# Nanobody edits against a Vibrio MarR family transcriptional regulator

Target sequence: MKQSRLRDNHKPIYAILWLLERSGGPDKPVPSSTLANLIERSVMTYELNRKNYNRTCRTLVEHGMLARIRDSHNGRVFFNLTDKSREIAEQCFLDVFNMPLEAFLRGE

Starting nanobody, numbered sequentially along the chain: QVQLVESGGGLVQAGGSLRLSCAASRRALDLFSMAWFRQAPGKEREFVAKIILNSDTTTYGDSVKGRFTISRDNAEYLVYLQMDSLKPEDTAVYYCAASDGVRNSNSESGIDYWGQGTQVTVSS

All structures and effects here are computed rather than measured, so real binding may differ.

## Y113E

The Y113E change is predicted to hurt binding badly. The nanobody's Tyr113, in CDR3, has no stable contact with the target, yet with glutamate there the complex cannot be modeled reliably. Contacts do not explain this, though the ring may help support the loop. The starting design stays the baseline.

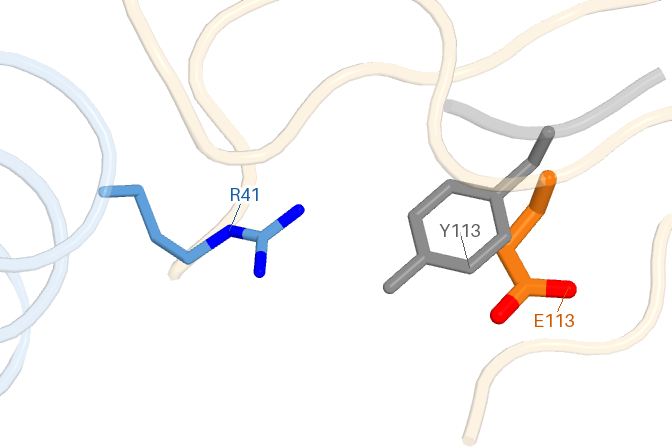
Y113E near the target's Arg41, with the old side chain in gray, the new one in orange and target residues in blue. Throughout, dashed lines are the polar contacts of just the one model drawn; the text follows the consensus of the predictions, so the two can differ.

## A28P

In the model, A28P appears to be neutral for binding. Neither alanine nor proline at this CDR1 position holds a contact with the target, so the added rigidity presumably changes little at the interface. The edit is not kept.

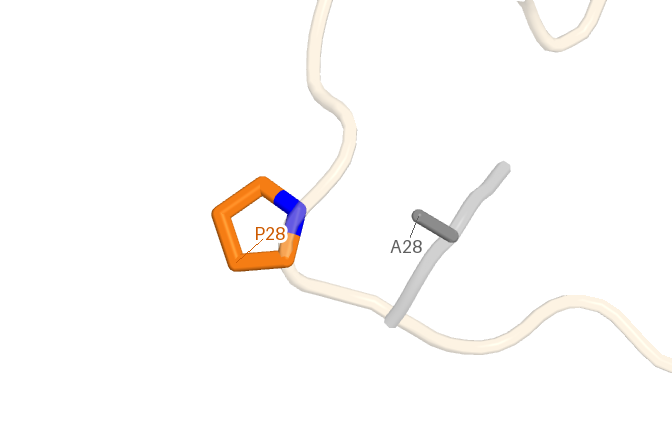
A28P, with the old binder laid onto the new pose and no target residue close enough to draw.

## L29P, F32L, R103L and N104D

The read on L29P, F32L, R103L and N104D is a large predicted loss in affinity. In the baseline's CDR1, Leu29 grazes the target's Thr34, and Phe32 rests against the target's Leu19, Leu38 and Phe104. In CDR3, Arg103 and Asn104 hydrogen-bond to the target backbone at Arg41 and Gly107, respectively. The mutant has no dependable pose and is dropped, with no single edit identifiable as the cause.

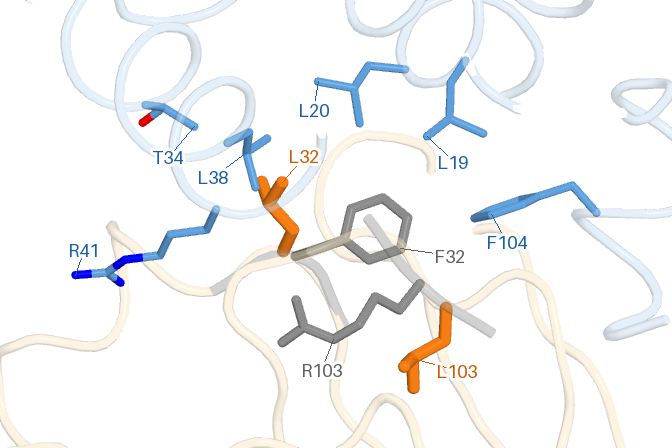
F32L and R103L laid onto the baseline pose, with target residues including Leu19, Leu38, Arg41 and Phe104.

## S55L and Y113Q

Modeling suggests that, with S55L and Y113Q, the binder loses much of its affinity. Ser55 in CDR2 sits against the target's Leu20 and Ser23, where leucine may be too bulky. However, the mutant also lacks the Tyr113 ring, whose replacement was already costly, so either edit could be responsible. Its placement is uncertain, and the baseline stands.

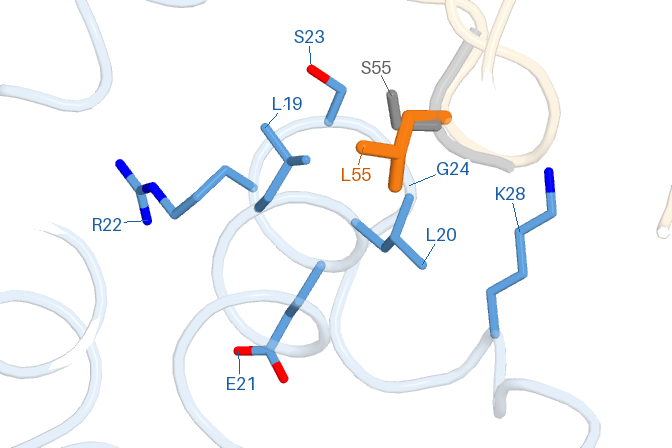
S55L laid onto the baseline pose, with target residues including Leu20, Ser23 and Lys28.

## R103Y

The predicted binding call for R103Y is a loss. The binder's Arg103 hydrogen-bonds to the backbone of the target's Arg41, and with tyrosine the model no longer settles on a pose. A stiff ring may be a poor substitute for a long, flexible, charged side chain here. Arginine stays.

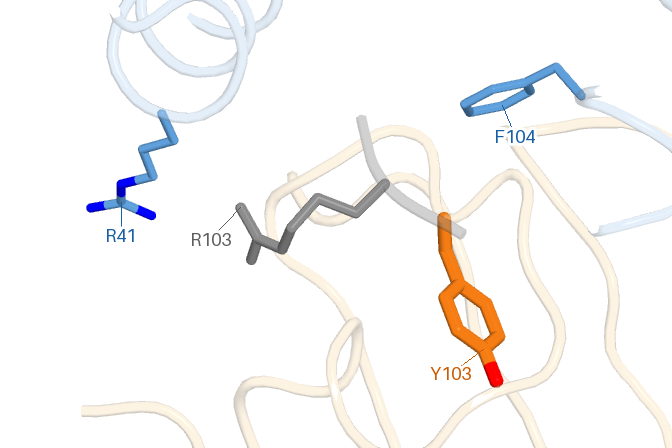
R103Y laid onto the baseline pose, beside the target's Arg41 and Phe104.

## I52T, N54V, S55K and V102H

The I52T, N54V, S55K and V102H changes are together expected to hurt binding severely. The CDR2 residues Ile52, Asn54 and Ser55 all lie by the target's Leu20, Ile52 only loosely. Val102 in CDR3 nestles among the target's Ile16, Leu19, Leu38, Ser42, Phe97 and Phe104, and its backbone hydrogen-bonds to Ser42. A larger, polar histidine seems ill suited to that mostly hydrophobic pocket, though it is not tested alone. No reliable complex emerges, and the edits are discarded.

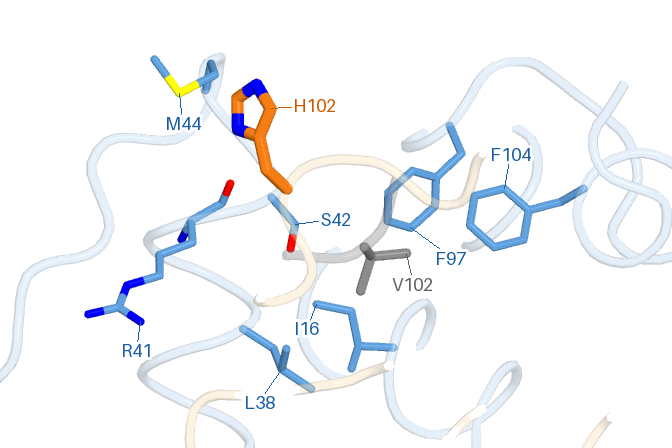
V102H laid onto the baseline pose, with target residues including Ile16, Leu38, Ser42, Phe97 and Phe104.

## D100F

In the predictions, D100F appears to compromise binding heavily. Asp100 in CDR3 lies against the target's Arg41 and forms a salt bridge with it. Phenylalanine cannot supply the negative charge, which probably explains why the mutant has no well-defined pose. The baseline keeps its aspartate.

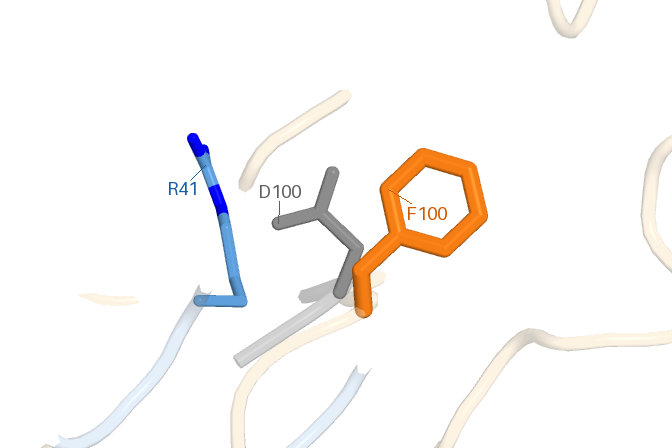
D100F beside the target's Arg41.

## G101A and N104P

The read on G101A and N104P is a predicted gain in affinity. In CDR3, Gly101 only brushes the target's Leu38, Arg41 and Ser42, whereas alanine settles against Arg41. Proline gives up Asn104's contact and hydrogen bond with the target's Gly107 and instead lies on the target's Met99 and Phe104, nonpolar partners that suit its ring.

Elsewhere, the binder's Val102 loses contact with the target's Leu19, and its Asn106 with Gly107. New packing and a stiffer loop may outweigh those losses, but the credit cannot be split between the edits. This mutant becomes the baseline.

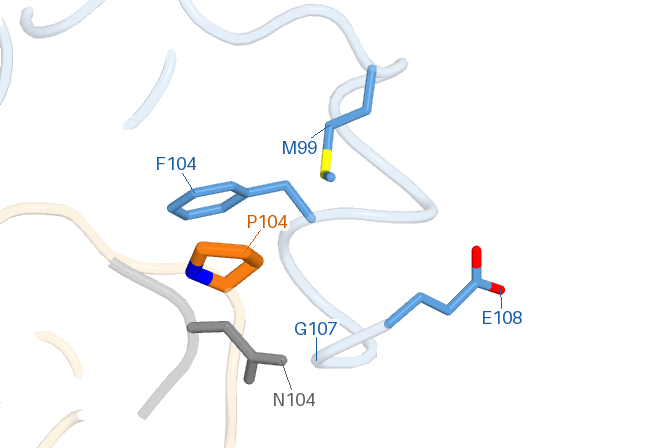
N104P with the target's Met99, Phe104, Gly107 and Glu108.

## F32R and P104W

Modeling suggests that, upon F32R and P104W, the binder's affinity falls sharply. Arginine puts a charge where the binder's Phe32 meets the target's hydrophobic Leu19, Leu38 and Phe104. Tryptophan adds considerable bulk where the binder's Pro104 meets the target's Met99 and Phe104. Either could explain the lack of a trustworthy pose, and neither is kept.

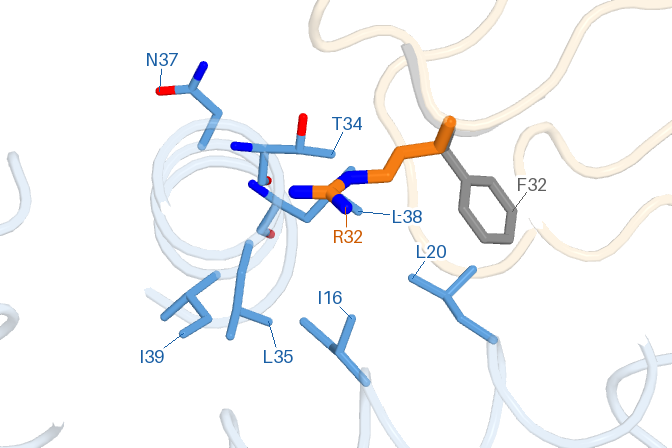
F32R laid onto the baseline pose, with target residues including Ile16, Leu20, Thr34 and Leu38.

## L29V, D30S, V102L and R103K

The computed binding call for L29V, D30S, V102L and R103K is a large loss. In the current baseline, the backbones of Leu29 and Asp30 hydrogen-bond to the target's Thr34 and Arg41, respectively, while Arg103 only skims the target's Phe104. Leucine keeps Val102's hydrophobic character but may overfill its pocket. The mutant cannot be placed with confidence, so this remains a guess, and the baseline is unchanged.

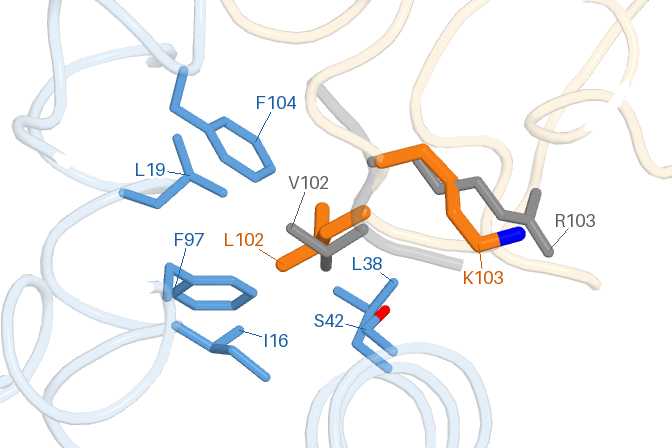
V102L and R103K with the target's Ile16, Leu19, Leu38, Ser42, Phe97 and Phe104.

## F32L

The F32L change, made alone, is predicted to hurt binding. Leucine is still hydrophobic, but it offers the target's Leu19, Leu38 and Phe104 less surface than the flat ring does, and the pose becomes uncertain. This patch seems to need size and shape as well as nonpolar character. Phe32 stays in the baseline.

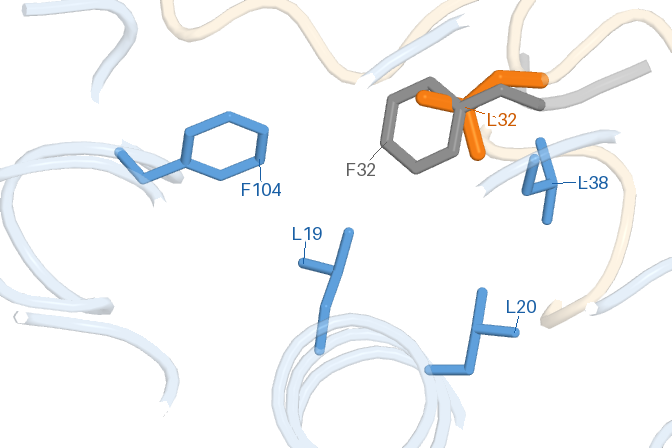
F32L with the target's Leu19, Leu20, Leu38 and Phe104.

## L29F and N54D

In the model, L29F and N54D appear to weaken binding greatly. The binder's Leu29 reaches the target's Thr34 through a backbone hydrogen bond, which a bulkier ring could disturb. Its Asn54 rests on the target's Leu20, an unfavorable neighbor for a charged aspartate. With no reliable pose, the two explanations cannot be separated. Both edits are dropped.

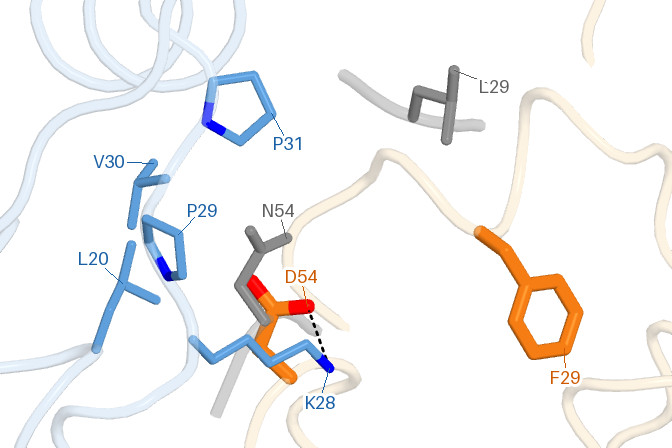
N54D and L29F with the target's Leu20, Lys28, Pro29, Val30 and Pro31.

## A28I, L29S, N54L and G110D

The read on A28I, L29S, N54L and G110D is a large predicted gain in affinity. Leu54 keeps asparagine's contact with the target's Leu20 and also reaches Thr34, putting a nonpolar side chain on a largely nonpolar surface. Ser29 loses the backbone hydrogen bond to Thr34. Positions 28 in CDR1 and 110 in CDR3 have no lasting target contact before or after.

Other binder residues gain contacts: Lys50 hydrogen-bonds to the backbone of the target's Leu105, Ser55 hydrogen-bonds to Ser23, and Asn106 returns to Gly107. N54L has the most direct chemical rationale, but no mutant isolates it. All four edits enter the baseline.

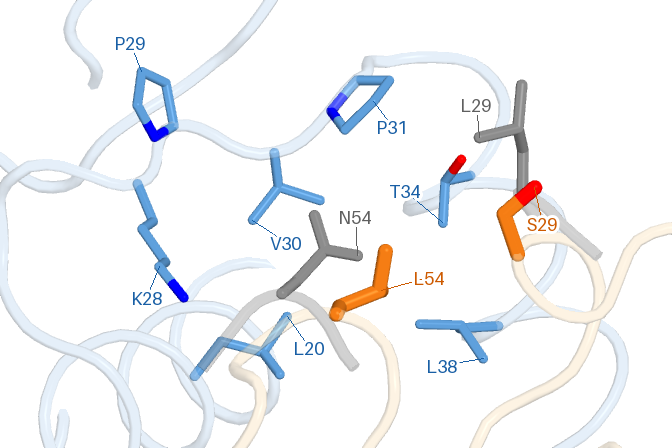
N54L and L29S with target residues including Leu20, Val30, Thr34 and Leu38.

## D30I

Modeling suggests that, upon D30I, the binder loses a great deal of affinity. Asp30 in CDR1 hydrogen-bonds to the target's Arg41 through its backbone, which isoleucine could in principle also do, yet the mutant has no dependable pose. Aspartate may shape the loop or help offset the nearby positive charges of the binder's Arg26 and the target's Arg41. It is retained.

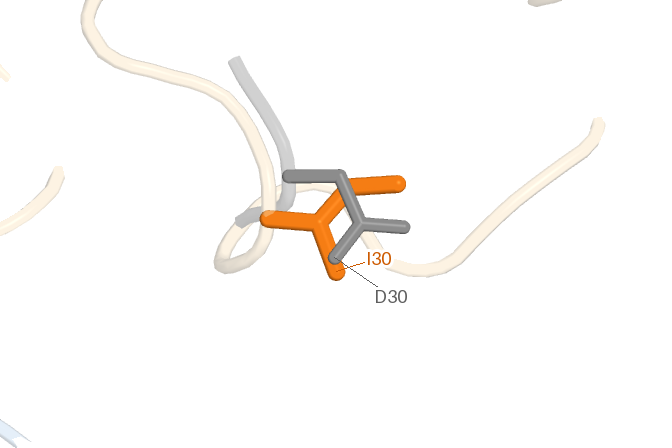
D30I, with no target residue close enough to draw.

## T57S

The predicted binding call for T57S is a gain. Thr57 in CDR2 lies against the target's Ser23 and hydrogen-bonds to it, including to its backbone. Serine stays in contact but loses the hydrogen bonding, so the contacts do not account for the improvement. Removing a methyl group may let the loop sit more comfortably. This mutant becomes the baseline.

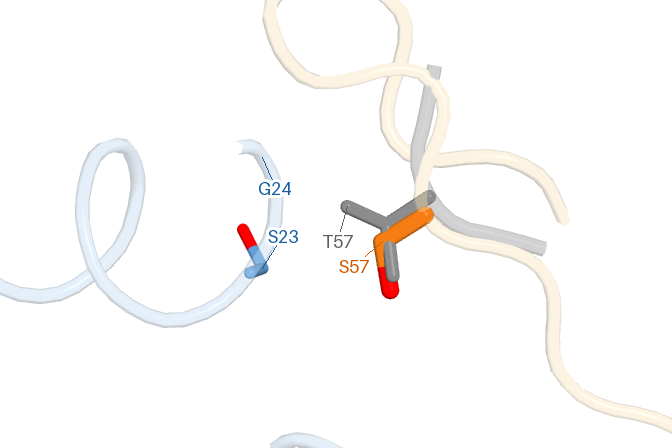
T57S with the target's Ser23 and Gly24.

## D30M and S55N

The D30M and S55N changes are predicted to hurt binding substantially. Met30 only grazes the target's Arg41, losing Asp30's backbone hydrogen bond. Asn55 still hydrogen-bonds to the target's Ser23 and adds a bond to the Leu20 backbone, but lacks serine's close packing on those residues.

The binder's Leu54 picks up the target's Val30, Ser57 bonds to the Ser23 backbone, and Arg26 moves away from the like-charged Arg41. Against that, Phe32 loses the target's Phe104 and Lys50 loses its bond to Leu105. The new contacts apparently do not make up for the lost ones, and the baseline stands.

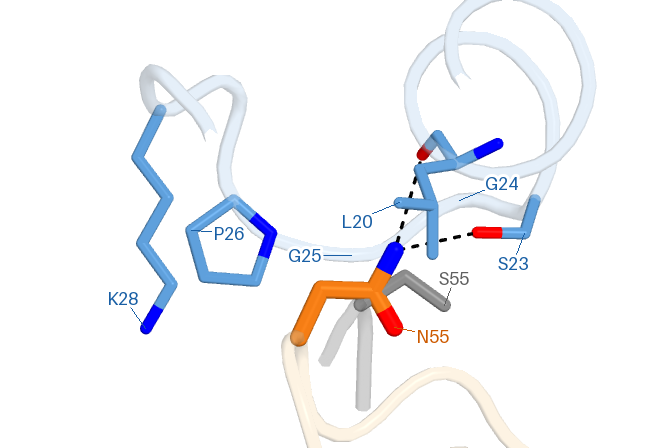
S55N with target residues including Leu20, Ser23, Gly24 and Lys28.

## L54D, S55G, D56Q and N106L

In the predictions, L54D, S55G, D56Q and N106L appear to compromise binding severely. Asp54 trades leucine's packing on the target's Leu20 and Thr34 for a backbone hydrogen bond to Lys28. Gly55 loses serine's packing and hydrogen bond, and Gln56 forfeits the salt bridge to the target's Lys28. In CDR3, Leu106 still touches the target's Gly107 but no longer bonds to the Arg106 backbone. Each edit removes an interaction, so the cost may be shared. None is kept.

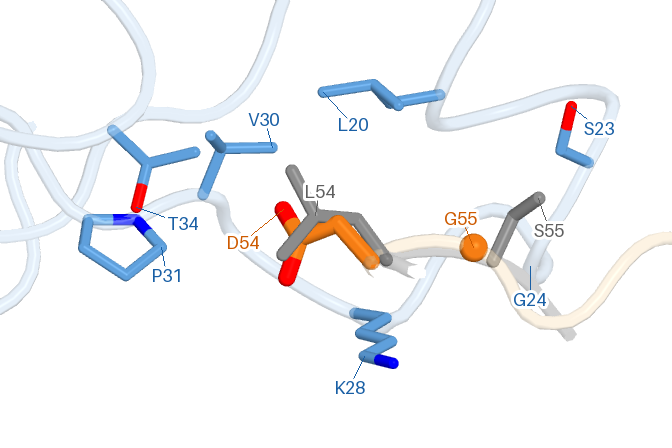
L54D and S55G with target residues including Leu20, Ser23, Lys28 and Thr34.

## The best design

The best design carries A28I, L29S, N54L, T57S, G101A, N104P and G110D. It is predicted to bind far better than the starting nanobody, and its interface is modeled with confidence.

Final sequence: QVQLVESGGGLVQAGGSLRLSCAASRRISDLFSMAWFRQAPGKEREFVAKIILLSDSTTYGDSVKGRFTISRDNAEYLVYLQMDSLKPEDTAVYYCAASDAVRPSNSESDIDYWGQGTQVTVSS

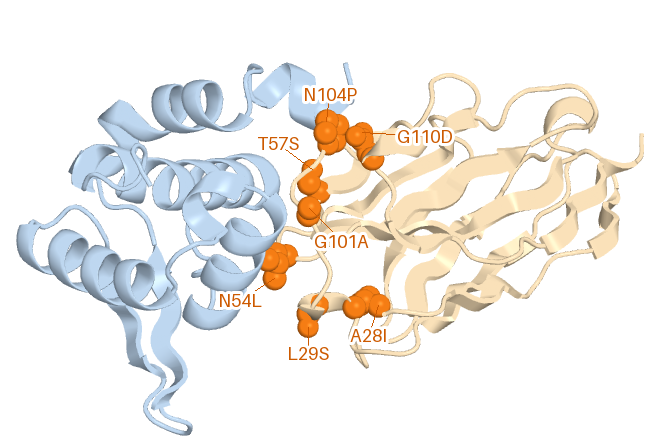
The final complex, with the target in pale blue, the binder in pale orange and the side chains that differ from the start as orange spheres.

## What the target wants from a binder

The predictions favor a closely fitted hydrophobic center. The binder's Val102 fills the pocket lined by the target's Ile16, Leu38, Ser42, Phe97 and Phe104, while an aromatic ring at binder position 32 covers Leu19, Leu38 and Phe104. Around these, the binder's Leu54 lies on the target's Leu20 and Thr34, Ala101 on Arg41 and Ser42, and Pro104 on Met99 and Phe104. Those three arrived in combinations, so their individual value is inferred.

At the rim, the predictions favor acidic residues facing the target's positive charges: Asp100 and Asp30 at Arg41, and Asp56 at Lys28. Small serines at binder positions 55 and 57 suit the target's Ser23. The binder's Lys50, Thr59 and Asn106 supply hydrogen bonds to the target backbone from Phe104 to Arg106.

Single edits argue against shrinking Phe32, making Asp30 or Asp100 hydrophobic, putting tyrosine at 103, or replacing Tyr113 with glutamate, even though Tyr113 has no stable target contact. Combined edits suggest, less firmly, avoiding larger side chains at binder position 102, aspartate at 54, and any replacement of Ser55.